Interviewer: The target is a NUDIX hydrolase from Longispora, possibly just one domain of it. Where on it does the binder sit?

Designer: Against a strand, a neighbouring helical stretch and the loop that follows it. The structures and binding outcomes we discuss are all computed, not measured.

Interviewer: The target's sequence is: MRQIVRRAARALLYDDDGQLLLIQRTKSNRPVYYTTPGGGIEPQDASPVDALRRELREELGATAEGYQQVHINTFSYGGGVVVQYFFVCRLKELDMSARHGPEFDDPSRGRYDLKKVMPPEGLVGLRLRPEGLKDFLVNNHEALMLAAGLAPTDLLEDP

The starting design, a 65-residue minibinder, is: MTDEEFLELAKKNLGKSDEELYELFKDPENGVQLFFEILQKYQASGGDKNEILRVFARYFRRRRQ

Structure prediction before any mutation:
Amino acid sequence: MRQIVRRAARALLYDDDGQLLLIQRTKSNRPVYYTTPGGGIEPQDASPVDALRRELREELGATAEGYQQVHINTFSYGGGVVVQYFFVCRLKELDMSARHGPEFDDPSRGRYDLKKVMPPEGLVGLRLRPEGLKDFLVNNHEALMLAAGLAPTDLLEDP
Amino acid sequence: MTDEEFLELAKKNLGKSDEELYELFKDPENGVQLFFEILQKYQASGGDKNEILRVFARYFRRRRQ
């Protein structure tokens, strides 16, 4: 049996226009890649959603609502597994000037830029971490729009 | 796909009784992830995702009322 060595919470964060908010990572001499907002769940977090609220404030100066778990990713690390919980949610406030944390003041960590894309087309060609997440977002686009409250619930009715 | 047909798919893929599924789908946090799991398995078996999406849309319509 493999032990969980780290748990993280990640946001599939949609704005009112249906754009997905990602973090663009730029490091010297490395290809650009993208991550979802979020990070490790810490002992003081009361839940994965509380961890995610903290991370959104830190990374984007953002608040969101309507958190719903839609996906779990696991991978091997350090003799155990890392579990990532993915929550679809809707952006309420965004203020990049309120971003803070040691990683944003340290040039050796590279850049963390906000990237908005319009799925599913805007995801094509992006190096999105973790492996498999881009396929999940593309293949489940319609279900994610329903969960995010961005699709009408009566347009899929049988003729 | 009817709700009954969806429940049969869910029982098959999750190994749960009617009562267990009813209780799971009452809680929005449980129900949404289960829909995504069933949707992915149904598509992988060659099923038409629109059938599951219609069930999903009905689920959200009922929640919002």

How do they meet?

Designer: The binder's third helix lies along the target's strand, Gln68 to Ile72, and its helical residues Phe136 to Leu144. The fourth helix covers target residues Glu142 to Ala147 and reaches the loop from Thr153 to Asp158. Here, residues numbered above 65 are always the target's, and lower numbers are the binder's.

Interviewer: Each design is compared with the best so far, the working design, which begins as the starting sequence. What does Gln33→Phe/Phe36→Val/Arg61→Lys do?

Designer: Predicted affinity decreases sharply, and no reliable pose emerges. Originally, Gln33 hydrogen-bonds to target Gln69, Phe36 nestles among Val70, Phe136, Asn140, Ala143 and Leu144, and Arg61 holds Thr153 and Glu157. Valine may underfill that largely hydrophobic patch, but the mutations cannot be separated.

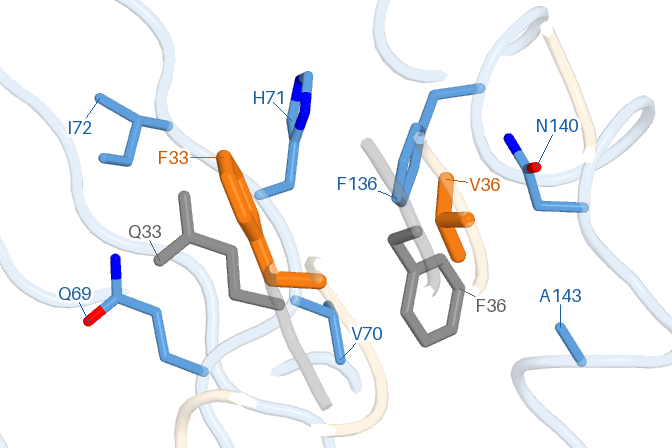
Phe36→Val and Gln33→Phe near target Gln69, Val70, Ile72 and Phe136, with old side chains gray, new ones orange and target residues blue. Here and below, any dashes link polar atoms that lie close in one sampled model; the text goes by what most predictions agree on, which may be fewer bonds.

Interviewer: And Glu29→Asp/Gln33→Phe/Phe36→Val?

Designer: Predicted affinity decreases, again without a dependable pose. Glu29 only grazes target Gln69, and Arg61 is left alone, so suspicion falls on the mutations at 33 and 36 that both designs share.

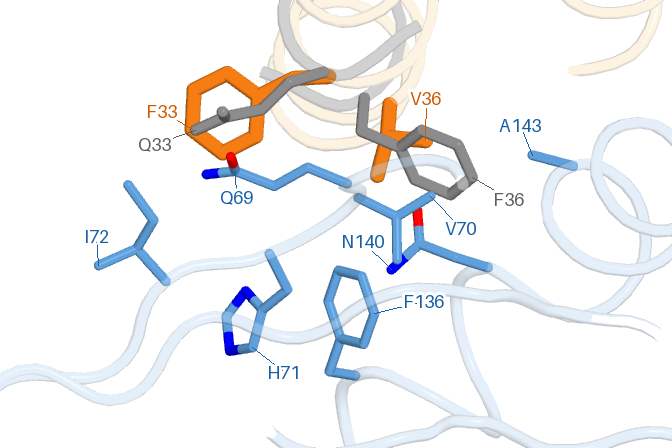
Phe36→Val and Gln33→Phe beside target Val70, His71, Ile72 and Ala143.

Interviewer: What about Leu24→Glu/Gln33→Phe/Arg61→Lys?

Designer: Predicted affinity increases, and this becomes the working design. Phe33 gives up the hydrogen bond but lies along the target strand from Gln69 to Ile72, where a broad nonpolar ring plausibly fits well. Glu24 stays off the interface, and Lys61 loses arginine's hydrogen bond and salt bridge. Phe36 also reaches Ala147. No mutation can claim sole credit, but valine at 36 now looks the likelier source of the earlier losses.

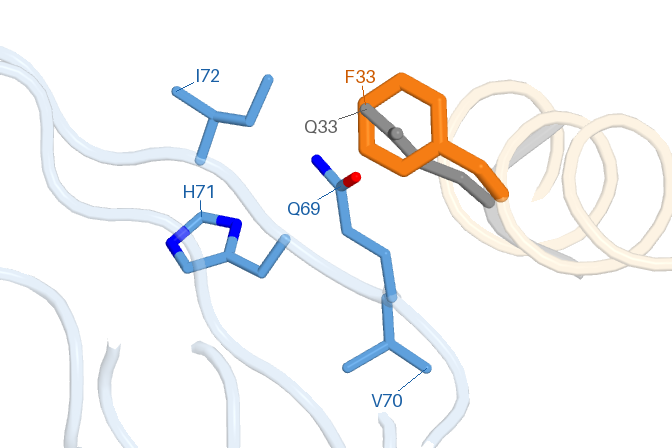
Gln33→Phe against target Gln69, Val70, His71 and Ile72.

Interviewer: How does Asn50→Met fare?

Designer: Predicted affinity is essentially unchanged, so it is not kept. Asn50 has no lasting contact, and methionine merely brushes target Leu156. Salt bridges from Arg54 and Lys61 to the loop appear, without a net benefit.

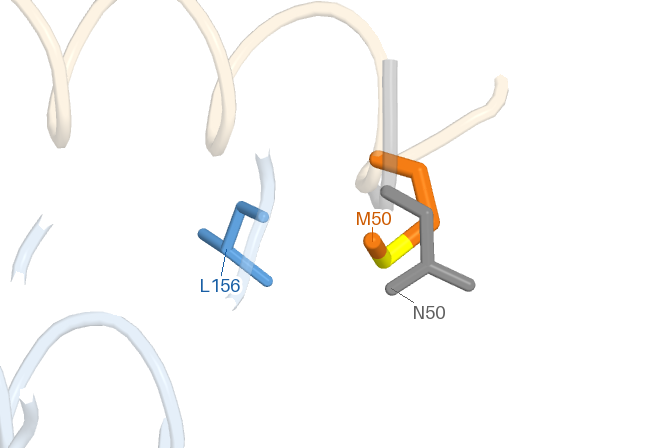
Asn50→Met near target Leu156.

Interviewer: And Lys49→Glu?

Designer: This decreases predicted affinity. Lys49 forms a salt bridge with target Glu142 and a hydrogen bond to the backbone of Asn139. Glutamate loses both and hardly reaches Asn139. Placing one negative charge near another probably adds to the cost.

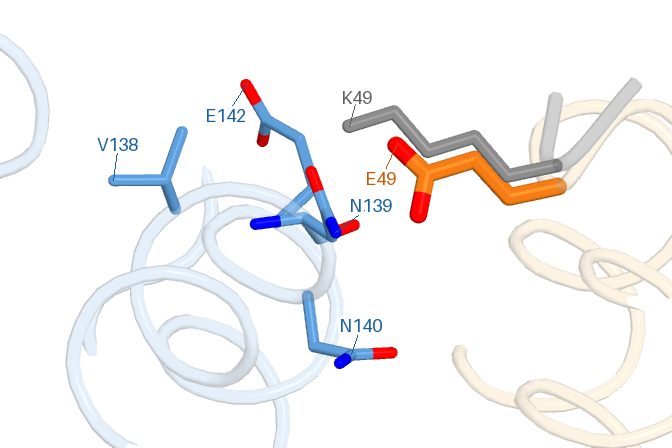
Lys49→Glu near target Asn139 and Glu142.

Interviewer: What happens with Phe60→Leu?

Designer: Predicted affinity increases, and Leu60 joins the working design. Phenylalanine touches target Leu146 and Ala147, while leucine keeps only Leu146. However, binder Phe56 now reaches Ala147, and Ala57 meets Thr153. The smaller side chain may let the helix settle more snugly.

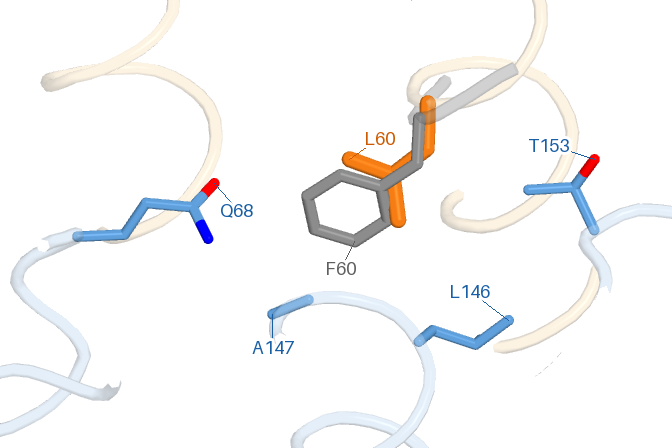
Phe60→Leu beside target Leu146 and Ala147.

Interviewer: How about Phe36→Tyr/Lys61→His?

Designer: There is a large decrease in predicted affinity, and the pose becomes uncertain. Lys61 only skims the target loop, whereas Phe36 is surrounded. Burying tyrosine's hydroxyl among mostly nonpolar side chains is the likelier problem, though histidine is not cleared.

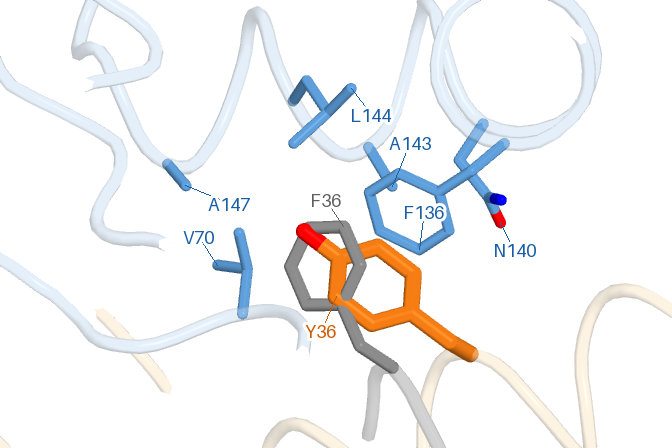
Phe36→Tyr among target Val70, Phe136, Ala143 and Leu144.

Interviewer: And Leu39→Ile?

Designer: Predicted affinity holds level, and Leu39 stays. Either isomer makes only glancing contact with target Asn140 and Ala143, so moving the branch point seems to matter little.

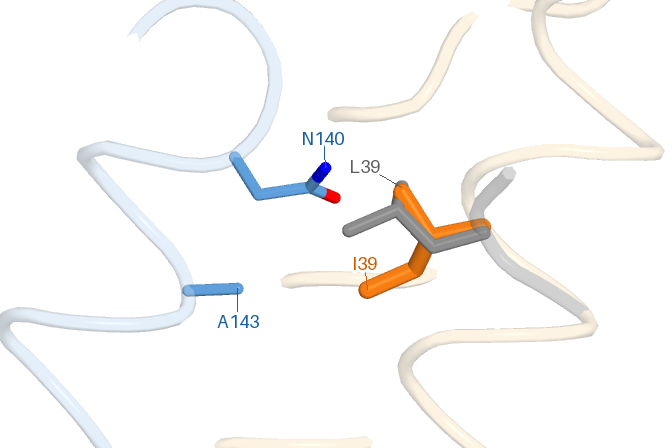
Leu39→Ile near target Asn140 and Ala143.

Interviewer: What comes of Val32→Gly/Phe33→Ile/Phe36→Trp?

Designer: Predicted affinity decreases steeply, with no trustworthy placement. Val32 lightly touches the target strand, Phe33 covers it, and Phe36 fills the adjoining patch. Tryptophan could be too bulky and glycine could loosen the helix, but this design isolates neither.

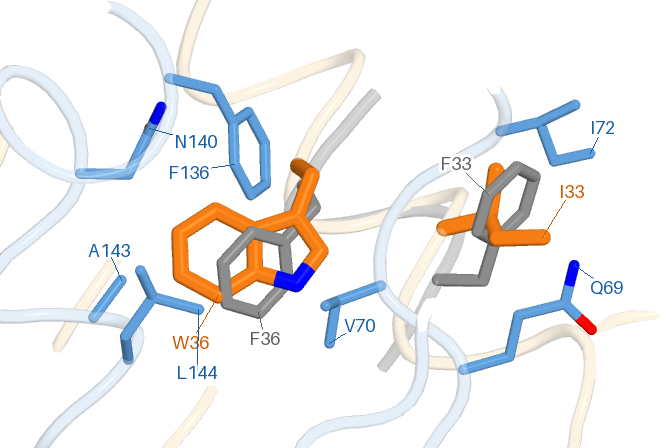
Phe36→Trp and Phe33→Ile near target Val70, Ile72, Phe136 and Leu144.

Interviewer: And Gln40→Phe/Ala57→Met?

Designer: A large decrease in predicted affinity follows. Gln40 rests against target Phe136, but phenylalanine there finds no stable partner. Met57 keeps Thr153 and trades Leu146 for Leu156, while binder Phe36 loses Ala147. The larger side chains may prop the binder away from the surface.

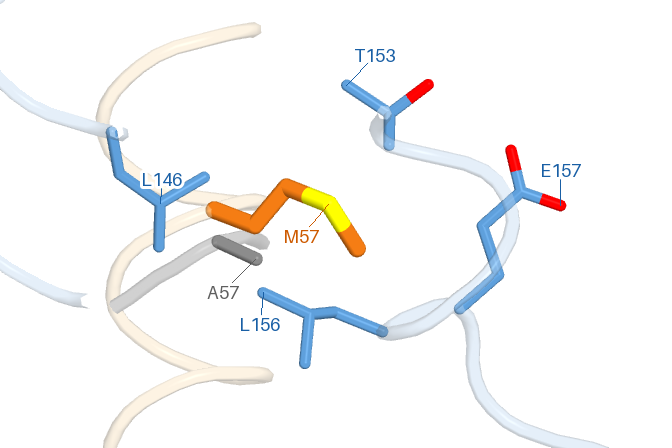
Ala57→Met near target Leu146, Thr153 and Leu156.

Interviewer: What of Phe33→Arg/Phe36→Tyr/Leu60→Phe?

Designer: Predicted affinity decreases greatly, and no pose is convincing. This puts a charge where Phe33 covers the strand, adds a hydroxyl in the hydrophobic patch, and undoes the favorable mutation beside target Leu146. Each could contribute.

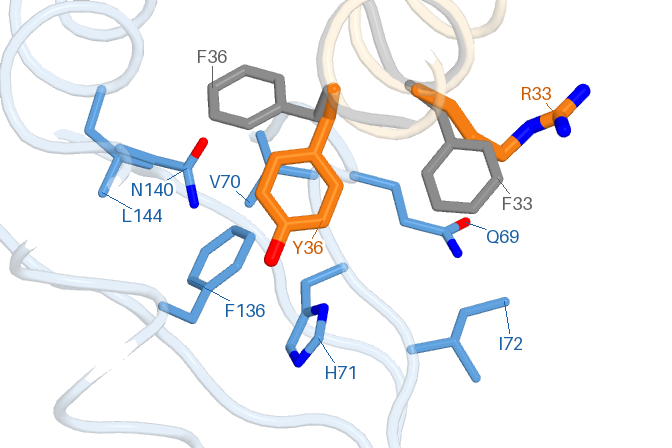
Phe36→Tyr and Phe33→Arg, laid onto the earlier design's pose, near target Val70, Ile72 and Phe136.

Interviewer: And Phe36→Tyr/Gln43→His/Arg54→Met?

Designer: Again predicted affinity decreases sharply, leaving the pose unresolved. Gln43 has only slight contact with target Asn139 and Asn140, and methionine cannot replace Arg54's salt bridge to Asp158. Every design with Tyr36 loses its pose, which implicates tyrosine, although it never appears alone.

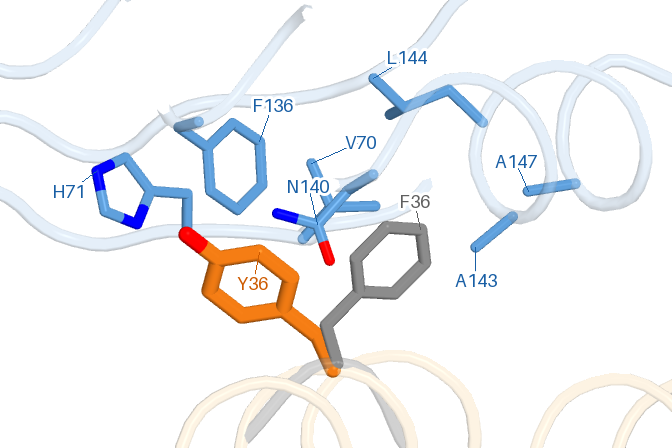
Phe36→Tyr, laid onto the earlier design's pose, among target Val70, Phe136, Asn140 and Leu144.

Interviewer: What does Phe33→Ile/Arg54→Phe give?

Designer: About the same predicted affinity, so the working design stands. Ile33 covers the same strand residues as phenylalanine, suggesting that nonpolar bulk matters more than aromaticity. Phe54 swaps the salt bridge for packing along target Leu156 to Pro159, and Phe36 loses Ala147. Gains and losses may offset each other.

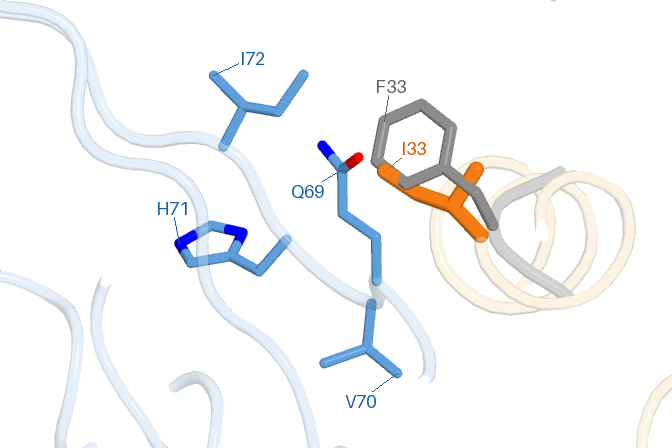
Phe33→Ile along target Gln69, Val70, His71 and Ile72.

Interviewer: How about Leu53→Gly/Phe56→Tyr?

Designer: Predicted affinity decreases heavily, with no credible pose. Leu53 lies against target Glu142 and Ala143, and Phe56 against Ala143, Leu146 and Ala147. Glycine removes a side chain and tends to destabilize helices, while tyrosine brings a polar group to a nonpolar surface. Either could be responsible.

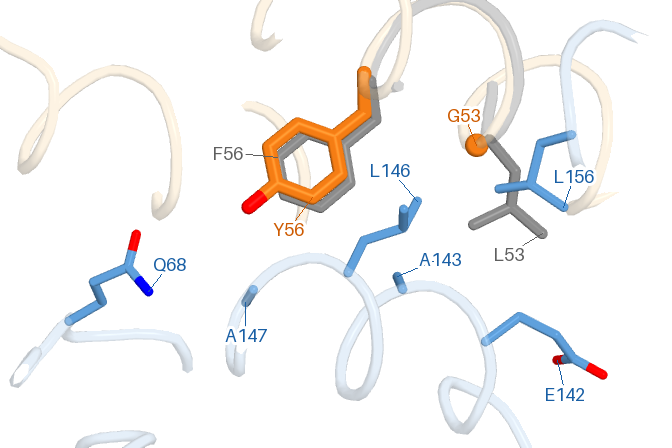
Phe56→Tyr and Leu53→Gly near target Glu142, Ala143, Leu146 and Ala147.

Interviewer: And Lys26→Asn/Phe36→Ile/Glu37→Gln?

Designer: Predicted affinity barely moves, and none is carried forward. Positions 26 and 37 have no regular target contact before or after. Ile36 retains only Val70 and Phe136, while binder Gln40 picks up Asn140. So position 36 need not be aromatic, at least in this combination. The contacts don't explain why losing so much packing costs so little.

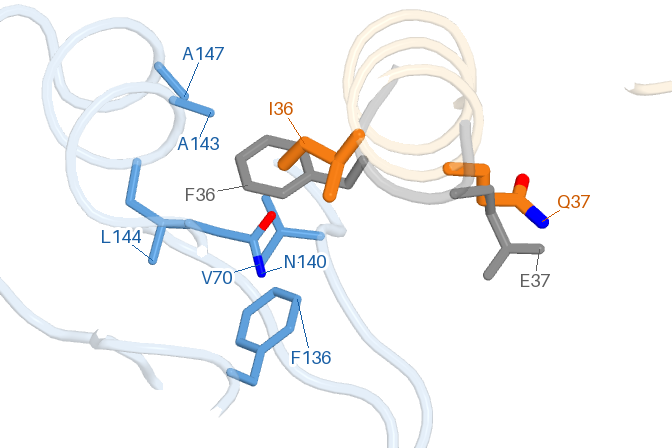
Phe36→Ile and Glu37→Gln near target Val70, Phe136 and Asn140.

Interviewer: What happens with Phe33→Gln/Leu60→Phe/Lys61→Arg?

Designer: The decrease in predicted affinity is large. These mutations restore the starting sequence except for Glu24. Gln33 hydrogen-bonds to target Gln69 and Arg61 to the backbone of Thr153, while Phe60 touches Gln68, Leu146 and Ala147, and Phe56 loses Ala147. The regained hydrogen bonds apparently do not make up for the altered packing, and Glu24 alone does not preserve the gains.

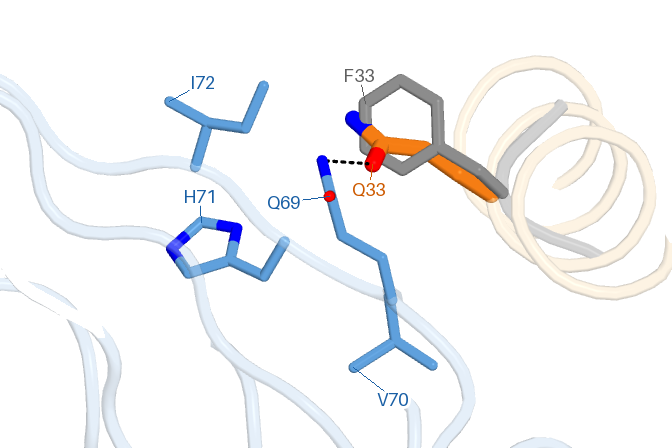
Phe33→Gln beside target Gln69, Val70 and Ile72.

Interviewer: And Leu53→His/Ala57→Gln?

Designer: Predicted affinity decreases. His53 keeps leucine's partners, target Glu142 and Ala143, and Gln57 keeps Leu146 but loses Thr153. Both bring polar groups into a packed face, which may be unfavorable. As with methionine, a larger residue at 57 accompanies a loss, though neither is tested alone.

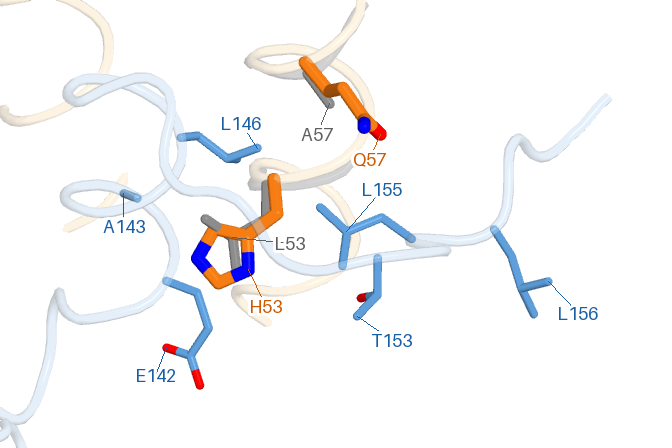
Leu53→His and Ala57→Gln near target Glu142, Ala143, Leu146 and Thr153.

Interviewer: What about Gln43→Met/Arg63→Met?

Designer: Predicted affinity increases, and both enter the working design. Met43 settles against target Asn139, which glutamine only grazes. Met63 loses arginine's hydrogen bond to Gln68 and leaves the interface, but binder Arg64 now hydrogen-bonds to the backbone of Leu146 and Ala147. That may cap the end of the target helix, where carbonyls tend to be exposed. The gain could come from either mutation or both.

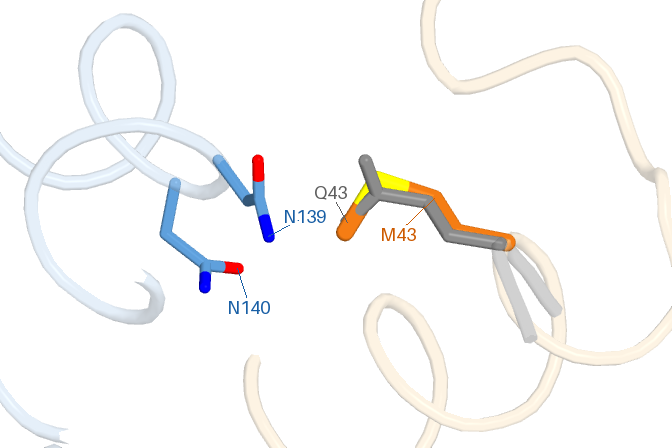
Gln43→Met beside target Asn139 and Asn140.

Interviewer: Which design is best overall?

Designer: That last one, carrying Leu24→Glu/Gln33→Phe/Gln43→Met/Phe60→Leu/Arg61→Lys/Arg63→Met. Its predicted affinity is far above the start's, and its interface is modelled with confidence.

Its sequence is: MTDEEFLELAKKNLGKSDEELYEEFKDPENGVFLFFEILQKYMASGGDKNEILRVFARYLKRMRQ

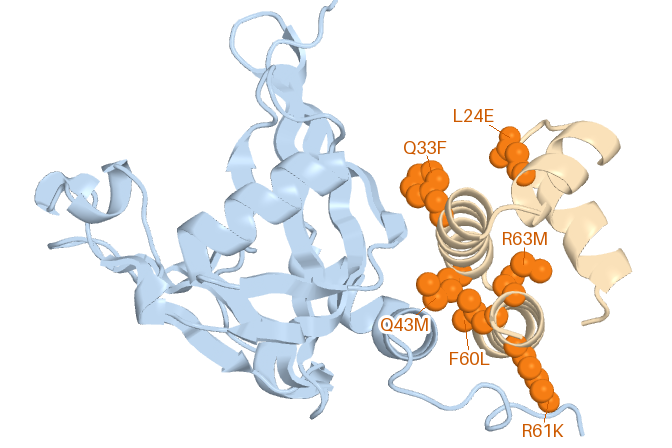
The whole final complex, with the target pale blue, the binder pale orange and side chains that differ from the start as orange spheres.

Interviewer: So what does this target want from a binder?

Designer: The predictions favor a nonpolar face across two helices. Binder position 33 suits phenylalanine or isoleucine along the target strand, and 36 suits phenylalanine between Val70 and the target helix, with isoleucine tolerated in one combination. Leu53, Phe56, a small Ala57 and leucine rather than phenylalanine at 60 cover the surface around Ala143, Leu146 and Ala147.

At the rim, they favor a positive charge at 49 facing Glu142. The best design also has Gln40 on Phe136, Met43 on Asn139, Arg54 and Arg58 paired with Asp158, and Arg64 on the target backbone, although the salt bridge from 54 appears replaceable by packing.

The clearest things to avoid are glutamate at 49 and a return to phenylalanine at 60. On evidence from combined mutations, the predictions also disfavor valine, tyrosine or tryptophan at 36, polar residues at 33, glycine or polar groups at 53 and 56, and added bulk at 40 and 57.